# Fitting a minibinder to an ArsR family transcriptional regulator

The surface this binder covers on its target, an ArsR family transcriptional regulator, is mostly helical and hydrophobic. Leucines and alanines near the target's N-terminus adjoin a nonpolar stretch of its C-terminal helix, with polar and charged side chains around the edges. The 77-residue minibinder starts out with its second and third helices lying against this surface.

Target sequence: MDLSILRDNASRAAALLKSLANEDRLMLLCQLVDGEKTVSELEKLTGIRQPTLSQQLGVLRNEGLVATRREGKWIYYSIASAEAMIMLSALHGVFCGDGTDDGSSAPH

Starting binder: DSKLFRKLLKKVKEKAKEYGGSKLAETTFLAALILVMRFYKQELKNGVSPEEAEEDAEEFLAILFDAAAEALEEEQQ

Predicted structure:
């Protein structure tokens, strides 16, 4: 394997791992696996209070792991990274899955 | 069947225990393994020999373990 290719893949993977190595950020990403959510919904679902909530969402956005869209006064966060989505889906039962809903999705 | 996956998973579990065995540590080192296995499978798809792809996977995992450990230590700061 070419060292430059390995170095590029390692750099991208390391940045992703750094973003995932935080309980608050991982919980936020887990809540986004099944769809976009507002800041208020994320606060309720995770228990993460301001200003920490905004700081962690900012880190995730700056790393390209989440994206925002505006709809009127609301800002919705969603997972933007294909790597993060694949990773979180594979990790769901270990970290994300705690049994809050077991077969009946809560309506929005 | 992945004899490689089972070999590397054992390393993940051992490494996670070195960092307290928390869900965060387990998740972080497991995430590294998932990325390595995706890389390994892509190399096979691109025609890299199984032996070379396995060596690359082990090297890549070692690099990612160092990155994951550093990230976990910084989180403790």
């Amino acid at each position: 394997m070419d060292l430059s290719i390995l170095r590029d893949n390692a750099s991208r993977a390391a940045a992703l791992l750094k973003s995932l190595a935080n309980e608050d950020r991982l919980m936020l990403l887990c809540q986004l696996v099944d769809g976009e959510k507002t800041v208020s919904e994320l606060e309720k679902l995770t228990g993460i209070r301001q200003p920490t909530l905004s700081q962690q969402l900012g880190v995730l956005r700056n790393e390209g792991l989440v994206a925002t869209r505006r709809e009127g006064k609301w800002i919705y966060y969603s997972i933007a990274s294909a790597e993060a989505m694949i990773m979180l889906s594979a990790l769901h039962g270990v970290f994300c899955g705690d049994g809050t809903d077991d077969g009946s999705s809560a309506p929005h | 069947d992945s004899k490689l996956f089972r070999k590397l998973l054992k390393k993940v579990k051992e490494k996670a225990k070195e960092y307290g065995g928390s869900k965060l540590a387990e998740t972080t080192f497991l995430a590294a393994l998932i990325l390595v296995m995706r890389f390994y499978k892509q190399e096979l798809k691109n025609g890299v020999s199984p032996e070379e792809a396995e060596e690359d996977a082990e090297e890549f995992l070692a690099i990612l373990f160092d990155a994951a450990a550093e990230a976990l230590e910084e989180e403790q700061q």

All structures and outcomes here are computed rather than measured, so real binding may differ. Each mutant carries substitutions in the binder and is compared with the baseline, meaning the best design up to that point.

## Helices 2 and 3 against the target's helical face

The first mutant is Arg38Met, in helix 2, where the arginine rests against the target's Ile86. With Arg38Met in place, the target is predicted to be engaged better than by the baseline. The methionine keeps the Ile86 contact and also reaches target Glu83, while binder Glu59 loses touch with target Leu6. A flexible, nonpolar side chain probably suits the isoleucine better than one ending in a charge that needs solvation. Met38 is carried forward.

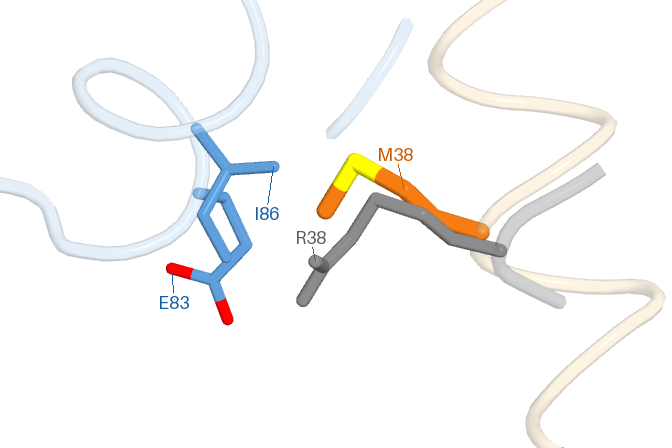
Arg38Met beside target Glu83 and Ile86, with the old side chain in gray, the new one in orange and the target's residues in blue. Dashes in these pictures mark polar contacts in a single prediction; the text goes by what most predictions agree on, which may be fewer bonds.

Glu52Met changes a helix 3 glutamate that only grazes the target's Met1. This variant shows essentially unchanged binding in the prediction. The new methionine finds no lasting partner on the target, which suggests that the position is too peripheral for extra hydrophobicity to pay off. The baseline keeps Glu52.

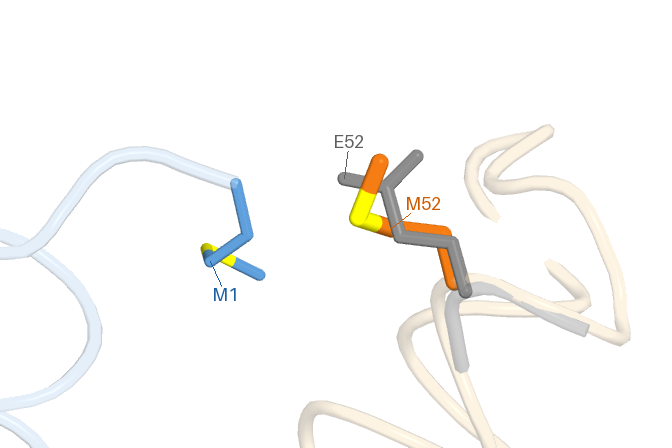
Glu52Met, shown with target Met1.

Thr27Phe + Leu30Val + Leu35Phe reshapes the middle of helix 2. In the baseline, Thr27 touches target Leu26, Leu91 and Phe95; Leu30 touches target Leu91 and Val94; and Leu35 lies against target Ala13, Leu16, Leu17 and Met87. The computed verdict is greatly weakened binding.

Binder Phe27 keeps the threonine's partners, Val30 trades target Val94 for Phe95, and Phe35 loses target Leu17. Binder Lys23 and Ala31 also come away from target Phe95 and Met87, respectively. The added rings may hold the helix off a surface it already fits closely, although no single substitution can be blamed. None is kept.

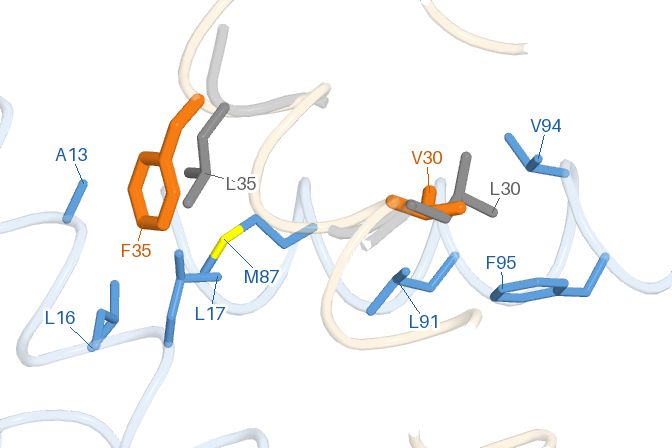
Leu35Phe and Leu30Val among target Ala13, Leu16, Leu17, Met87, Leu91, Val94 and Phe95.

## Toward the target's C-terminal tail

Phe5Tyr + Glu26Tyr + Thr28Val alters helix 1 and the early part of helix 2. Binder Phe5 and Glu26 have no consistent contact with the target, and Thr28 just brushes target Leu17, Leu20 and Ala21. The binder with these substitutions is predicted to outbind the baseline.

Tyr26 now lies against target Val94, Val28 settles onto target Leu17 and Ala21, and Tyr5 skims Ser104 in the target's tail. Elsewhere, binder Lys23 gains a hydrogen bond to the backbone of target Phe95, Glu75 reaches target Ala21, and Ala31 shifts from target Met87 to Leu91. Valine is nearly threonine's shape with a methyl replacing the hydroxyl, and tyrosine offers a broad ring, so better coverage of nonpolar surface is a plausible explanation. The credit belongs to the set, and all three are carried forward.

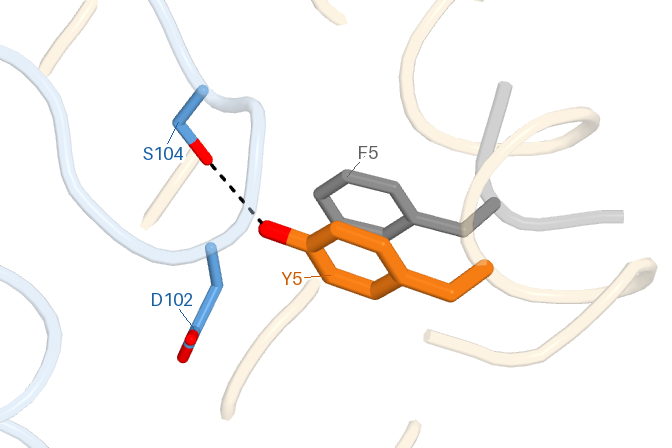
Phe5Tyr, shown with target Asp102 and Ser104.

Asp1Gln sits at the binder's N-terminus, where the aspartate has no regular partner on the target. It makes predicted binding no different. The glutamine makes glancing contact with target Ser104, Ser105 and Ala106, and such a light touch between a chain end and a loop is probably worth little. The baseline keeps Asp1.

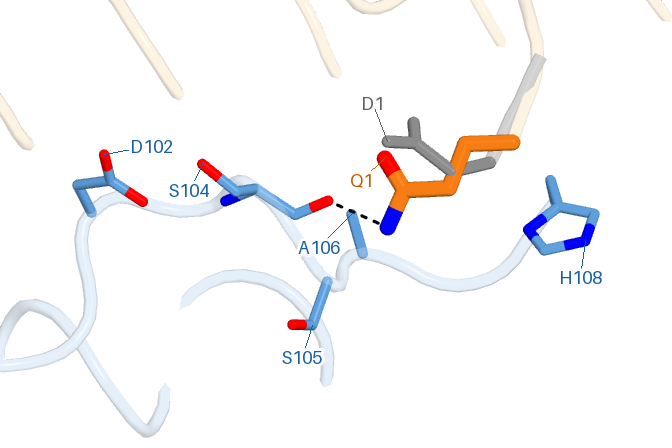
Asp1Gln with target Asp102, Ser104, Ser105, Ala106 and His108.

## The hydrophobic center and its flanks

Phe60Met + Leu72Phe + Glu75Trp runs along helix 3. Binder Phe60 sits on target Leu6, Asn9 and Ala10, Leu72 grazes target Ala21, and Glu75 rests against target Ala21 and Asn22. With these substitutions in place, the target is expected to be engaged far worse than by the baseline.

Met60 keeps the same neighbors, Phe72 has no stable contact, and Trp75 retains only target Asn22. Binder Val28 loses target Leu17. There are gains too: binder Phe39 reaches target Leu6, and Lys41 and Glu52 form hydrogen bonds to the target's backbone at Pro107 and Met1, respectively. Losing the ring at binder position 60 or the carboxylate at 75 may matter, but the contacts do not explain so large a drop. The set is discarded.

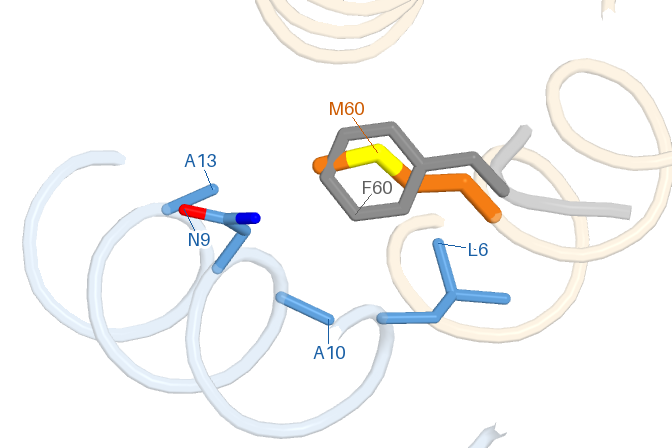
Phe60Met with target Leu6, Asn9, Ala10 and Ala13.

Thr27Ala trims the helix 2 residue that touches target Leu26, Leu91 and Phe95. The variant shows about the same modelled binding as the baseline. Alanine retains only Phe95, while binder Ala31 regains target Met87 and Lys41 hydrogen bonds to the backbone of target Pro107. These adjustments may offset the loss, or the threonine may simply contribute little. Thr27 stays.

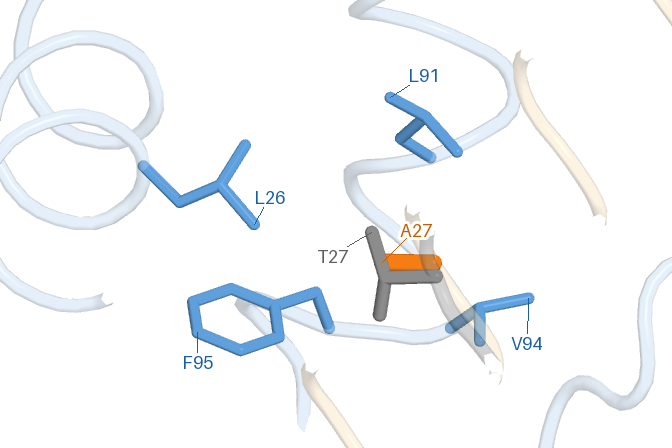
Thr27Ala with target Leu26, Leu91, Val94 and Phe95.

In Ala31Thr + Ile34Glu + Ala68Met, the old helix 2 residues face the target's C-terminal helix: Ala31 touches target Leu91, and Ile34 touches target Met87, Ala90 and Leu91. Ala68, in helix 3, lightly contacts target Leu17. The prediction is for much weaker binding than the baseline's.

This mutant cannot be placed reliably on the target, so there are no new contacts to read. Burying a glutamate against nonpolar side chains is costly and makes Ile34Glu a natural suspect, though crowding at either former alanine could contribute. None is adopted.

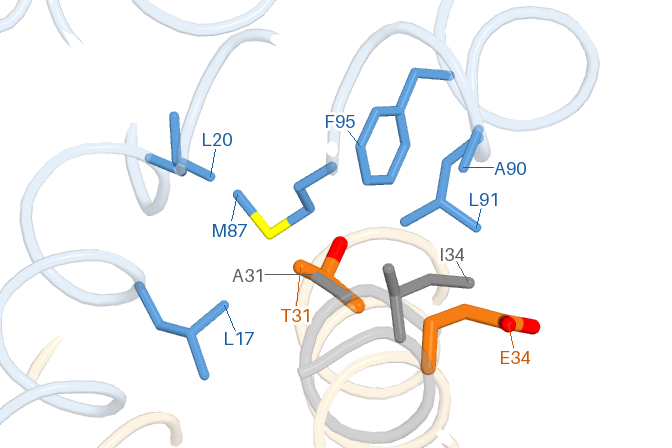
Ala31Thr and Ile34Glu with target Leu17, Leu20, Met87, Ala90, Leu91 and Phe95.

Phe39Ile + Asp56Ala + Leu64Ser faces the target's N-terminal region. Phe39 in helix 2 contacts target Met1 and Asn9; in helix 3, Asp56 contacts target Met1, and Leu64 covers target Ala10, Ala13 and Leu17. The binder with this set is computed to outbind the baseline.

Ile39 keeps only target Asn9, Ala56 brushes target Met1 and Leu6, and Ser64 just reaches target Ala13 and Leu17. Binder Leu35 also loses target Leu17. The interface becomes sparser here, so the contacts do not account for the gain, and relief of crowding is only a guess. All three substitutions join the baseline.

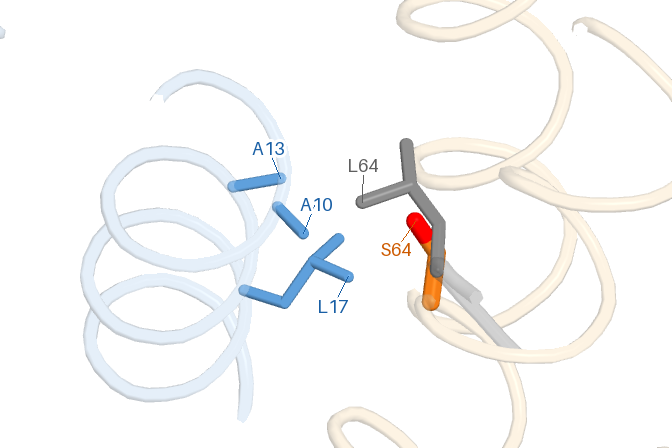
Leu64Ser with target Ala10, Ala13 and Leu17.

Lys13Asn + Ile34Val + Glu75Phe puts a substitution in each helix. Binder Lys13 forms a salt bridge with target Asp102, Ile34 rests on target Met87 and Ala90, and Glu75 lies against target Asn22 and hydrogen bonds to it. With these in place, predicted engagement of the target is far worse than the baseline's. No dependable bound arrangement emerges. Removing polar anchors at separate edges of the site could explain that, but this mutant alone cannot separate their loss from the smaller side chain at position 34. The baseline stands.

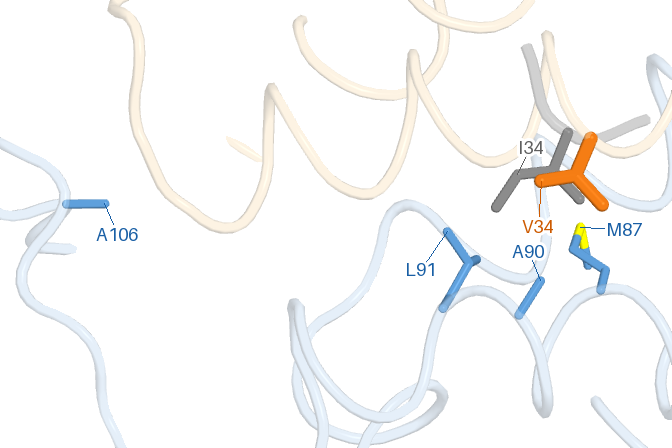
Ile34Val, from the triple mutant, with target Met87, Ala90, Leu91 and Ala106.

Ser64Leu restores the original helix 3 residue where serine skims target Ala13 and Leu17. The variant shows unchanged predicted binding. Leucine makes firmer contact with Leu17 to no evident benefit, so this position seems to accept either residue. That suggests the earlier gain owes more to Phe39Ile, Asp56Ala or both than to Leu64Ser. Ser64 remains.

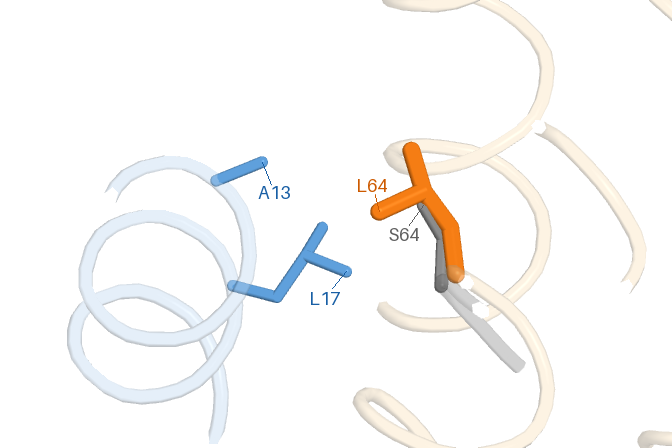
Ser64Leu with target Ala13 and Leu17.

Ile34Val now comes alone, shortening the side chain that meets target Met87 and Ala90. Computed binding comes out level with the baseline. Valine holds both contacts, and binder Tyr5 picks up target Ser105. A smaller branched hydrophobe appears sufficient, which points to Lys13Asn, Glu75Phe or a combined effect as the trouble in the earlier triple mutant. The baseline keeps Ile34.

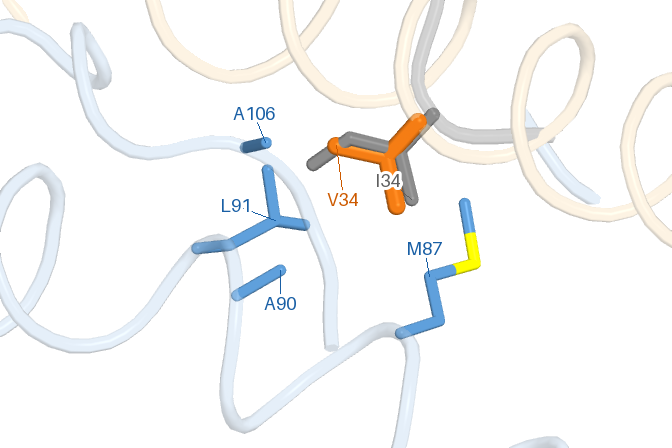
Ile34Val alone, with target Met87, Ala90, Leu91 and Ala106.

## Around the rim of the site

Tyr26Leu + Leu30Ser + Met38Arg spans helix 2. Binder Tyr26 contacts target Val94 and Asp102 and hydrogen bonds to the latter's backbone. Leu30 covers target Leu91 and Val94, and Met38 lies on target Glu83 and Ile86. This binder is predicted to underperform the baseline by a wide margin.

Leu26 keeps only target Val94, and Ser30 scarcely reaches target Leu91. Arg38 forms a salt bridge with target Glu83 but leaves Ile86. Binder Leu35 regains target Leu17, while Tyr5 loses its hydrogen bond to the backbone of target Gly103 and Lys13 loses its salt bridge to target Asp102. The likely cost is a released tail together with poorer hydrophobic coverage, which the new salt bridge apparently cannot repay. The set is dropped.

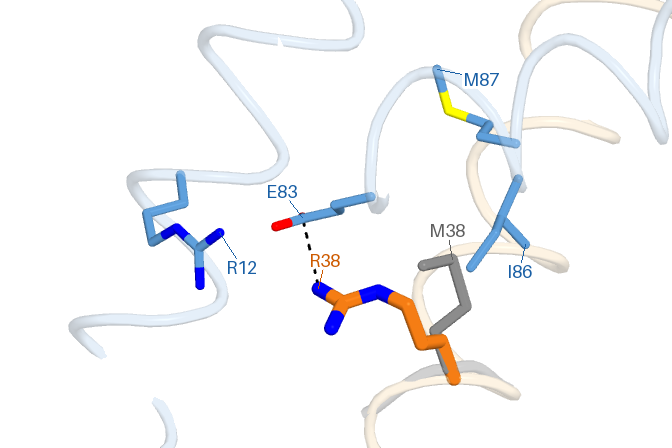
Met38Arg with target Arg12, Glu83, Ile86 and Met87.

Glu75Leu replaces the glutamate near the end of helix 3 that touches and hydrogen bonds to target Asn22. It makes predicted binding far weaker, and the binder no longer has a well-defined position on the target. Leucine's side chain cannot accept a hydrogen bond from the asparagine's amide, so a polar partner appears to matter here. That fits the poor predictions for the mutants carrying Trp75 or Phe75, although both include other substitutions. Glu75 stays.

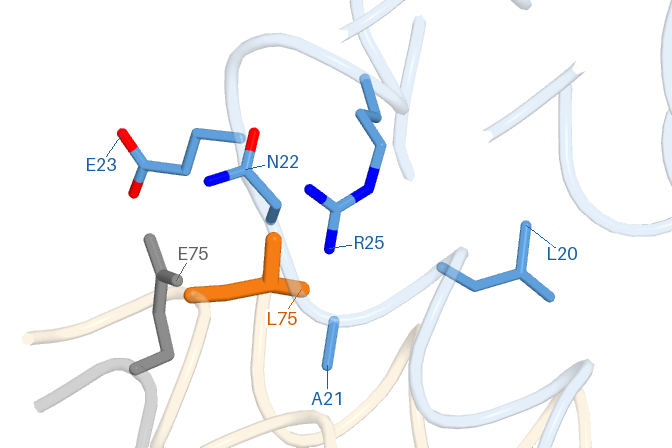
Glu75Leu laid onto the baseline's pose, with target Leu20, Ala21, Asn22, Glu23 and Arg25.

Val36Ala + Tyr40Phe + Ala68Gly changes two helix 2 residues with no persistent target contact, along with the helix 3 alanine that grazes target Leu17. With these in place, the target is expected to be engaged about as well as by the baseline.

Ala36 and Phe40 remain out of contact, and Gly68 still skims target Leu17. Binder Tyr5 and Leu35 pick up target Pro107 and Met1, respectively, and Gln42 gains a hydrogen bond to target Ser4. These additions lie near the target's chain ends, where mobility may limit their value. The substitutions are not carried forward.

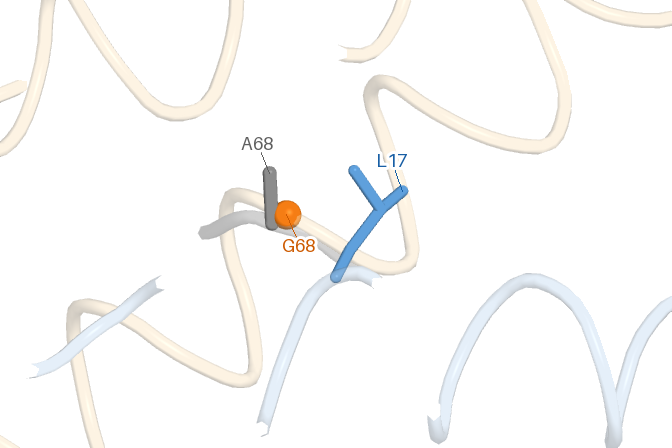
Ala68Gly with target Leu17.

Tyr5Phe + Tyr26Ala + Phe60Leu changes an aromatic residue in each helix. Binder Tyr5 hydrogen bonds to the backbone of target Gly103, Tyr26 engages target Val94 and Asp102, and Phe60 covers target Leu6, Asn9 and Ala10. The variant shows sharply reduced binding in the prediction.

Neither Phe5 nor Ala26 maintains contact with the target, whereas Leu60 keeps the same partners. Binder Lys13 loses its salt bridge to target Asp102, and Lys23 loses its hydrogen bond to the backbone of target Gly97. New contacts from binder Ala31 to target Met87 and from Leu72 to target Ala21 do not compensate. Losing hold of the tail is again a plausible cause, though Phe60Leu may contribute. The baseline is retained.

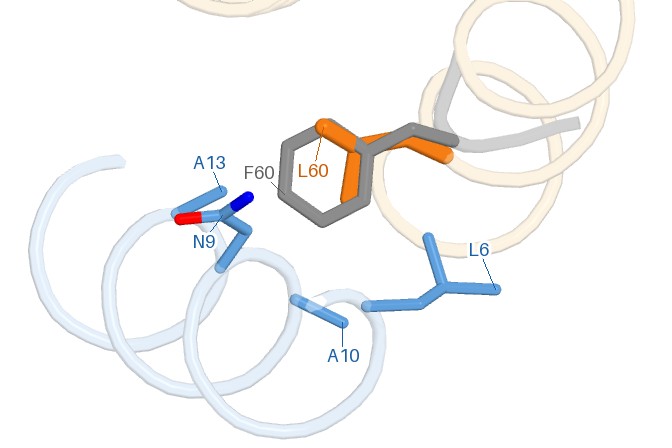
Phe60Leu with target Leu6, Asn9, Ala10 and Ala13.

## The interface as a whole

The best design is the starting binder with Phe5Tyr + Glu26Tyr + Thr28Val + Arg38Met + Phe39Ile + Asp56Ala + Leu64Ser. It is predicted to bind far better than the start, and its interface is modelled with confidence.

Final binder: DSKLYRKLLKKVKEKAKEYGGSKLAYTVFLAALILVMMIYKQELKNGVSPEEAEEAAEEFLAISFDAAAEALEEEQQ

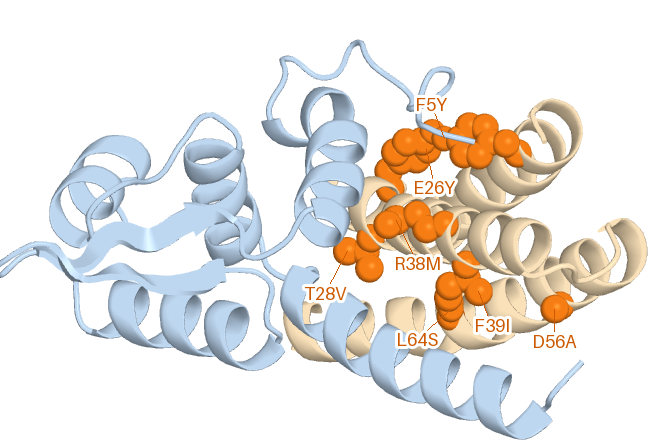
The whole final complex, with the target in pale blue, the binder in pale orange and the side chains that differ from the start as orange spheres.

The predictions favor a binder whose helix 2 presents a nonpolar face of modest bulk: Val28, Leu30, Ala31, Ile34 and Leu35, against target Ala13, Ala21, Met87, Ala90, Leu91 and Val94. Binder position 27 accepts threonine or alanine, and position 34 accepts isoleucine or valine. At position 38, beside target Ile86, methionine is favored over arginine.

At the edges, the predictions favor specific polar partners. The clearest is binder Glu75, hydrogen bonded to target Asn22. Binder Tyr5, Tyr26 and Lys13 appear to hold the target's tail at Asp102 and Gly103, and Phe60 covers its N-terminal helix, but the evidence for these comes only from combined substitutions. The same caution applies to the smaller Ile39 and Ala56.

The changes to avoid, on these predictions, are a hydrophobic residue at binder position 75 and combinations that remove Tyr26, put charge into the nonpolar center or crowd it with aromatic rings. The substitutions tried at binder positions 1, 36, 40 and 52 offer little, and position 64 does equally well with serine or leucine. Overall, the predictions favor a close-fitting hydrophobic helix with hydrogen-bonding side chains on either side of it.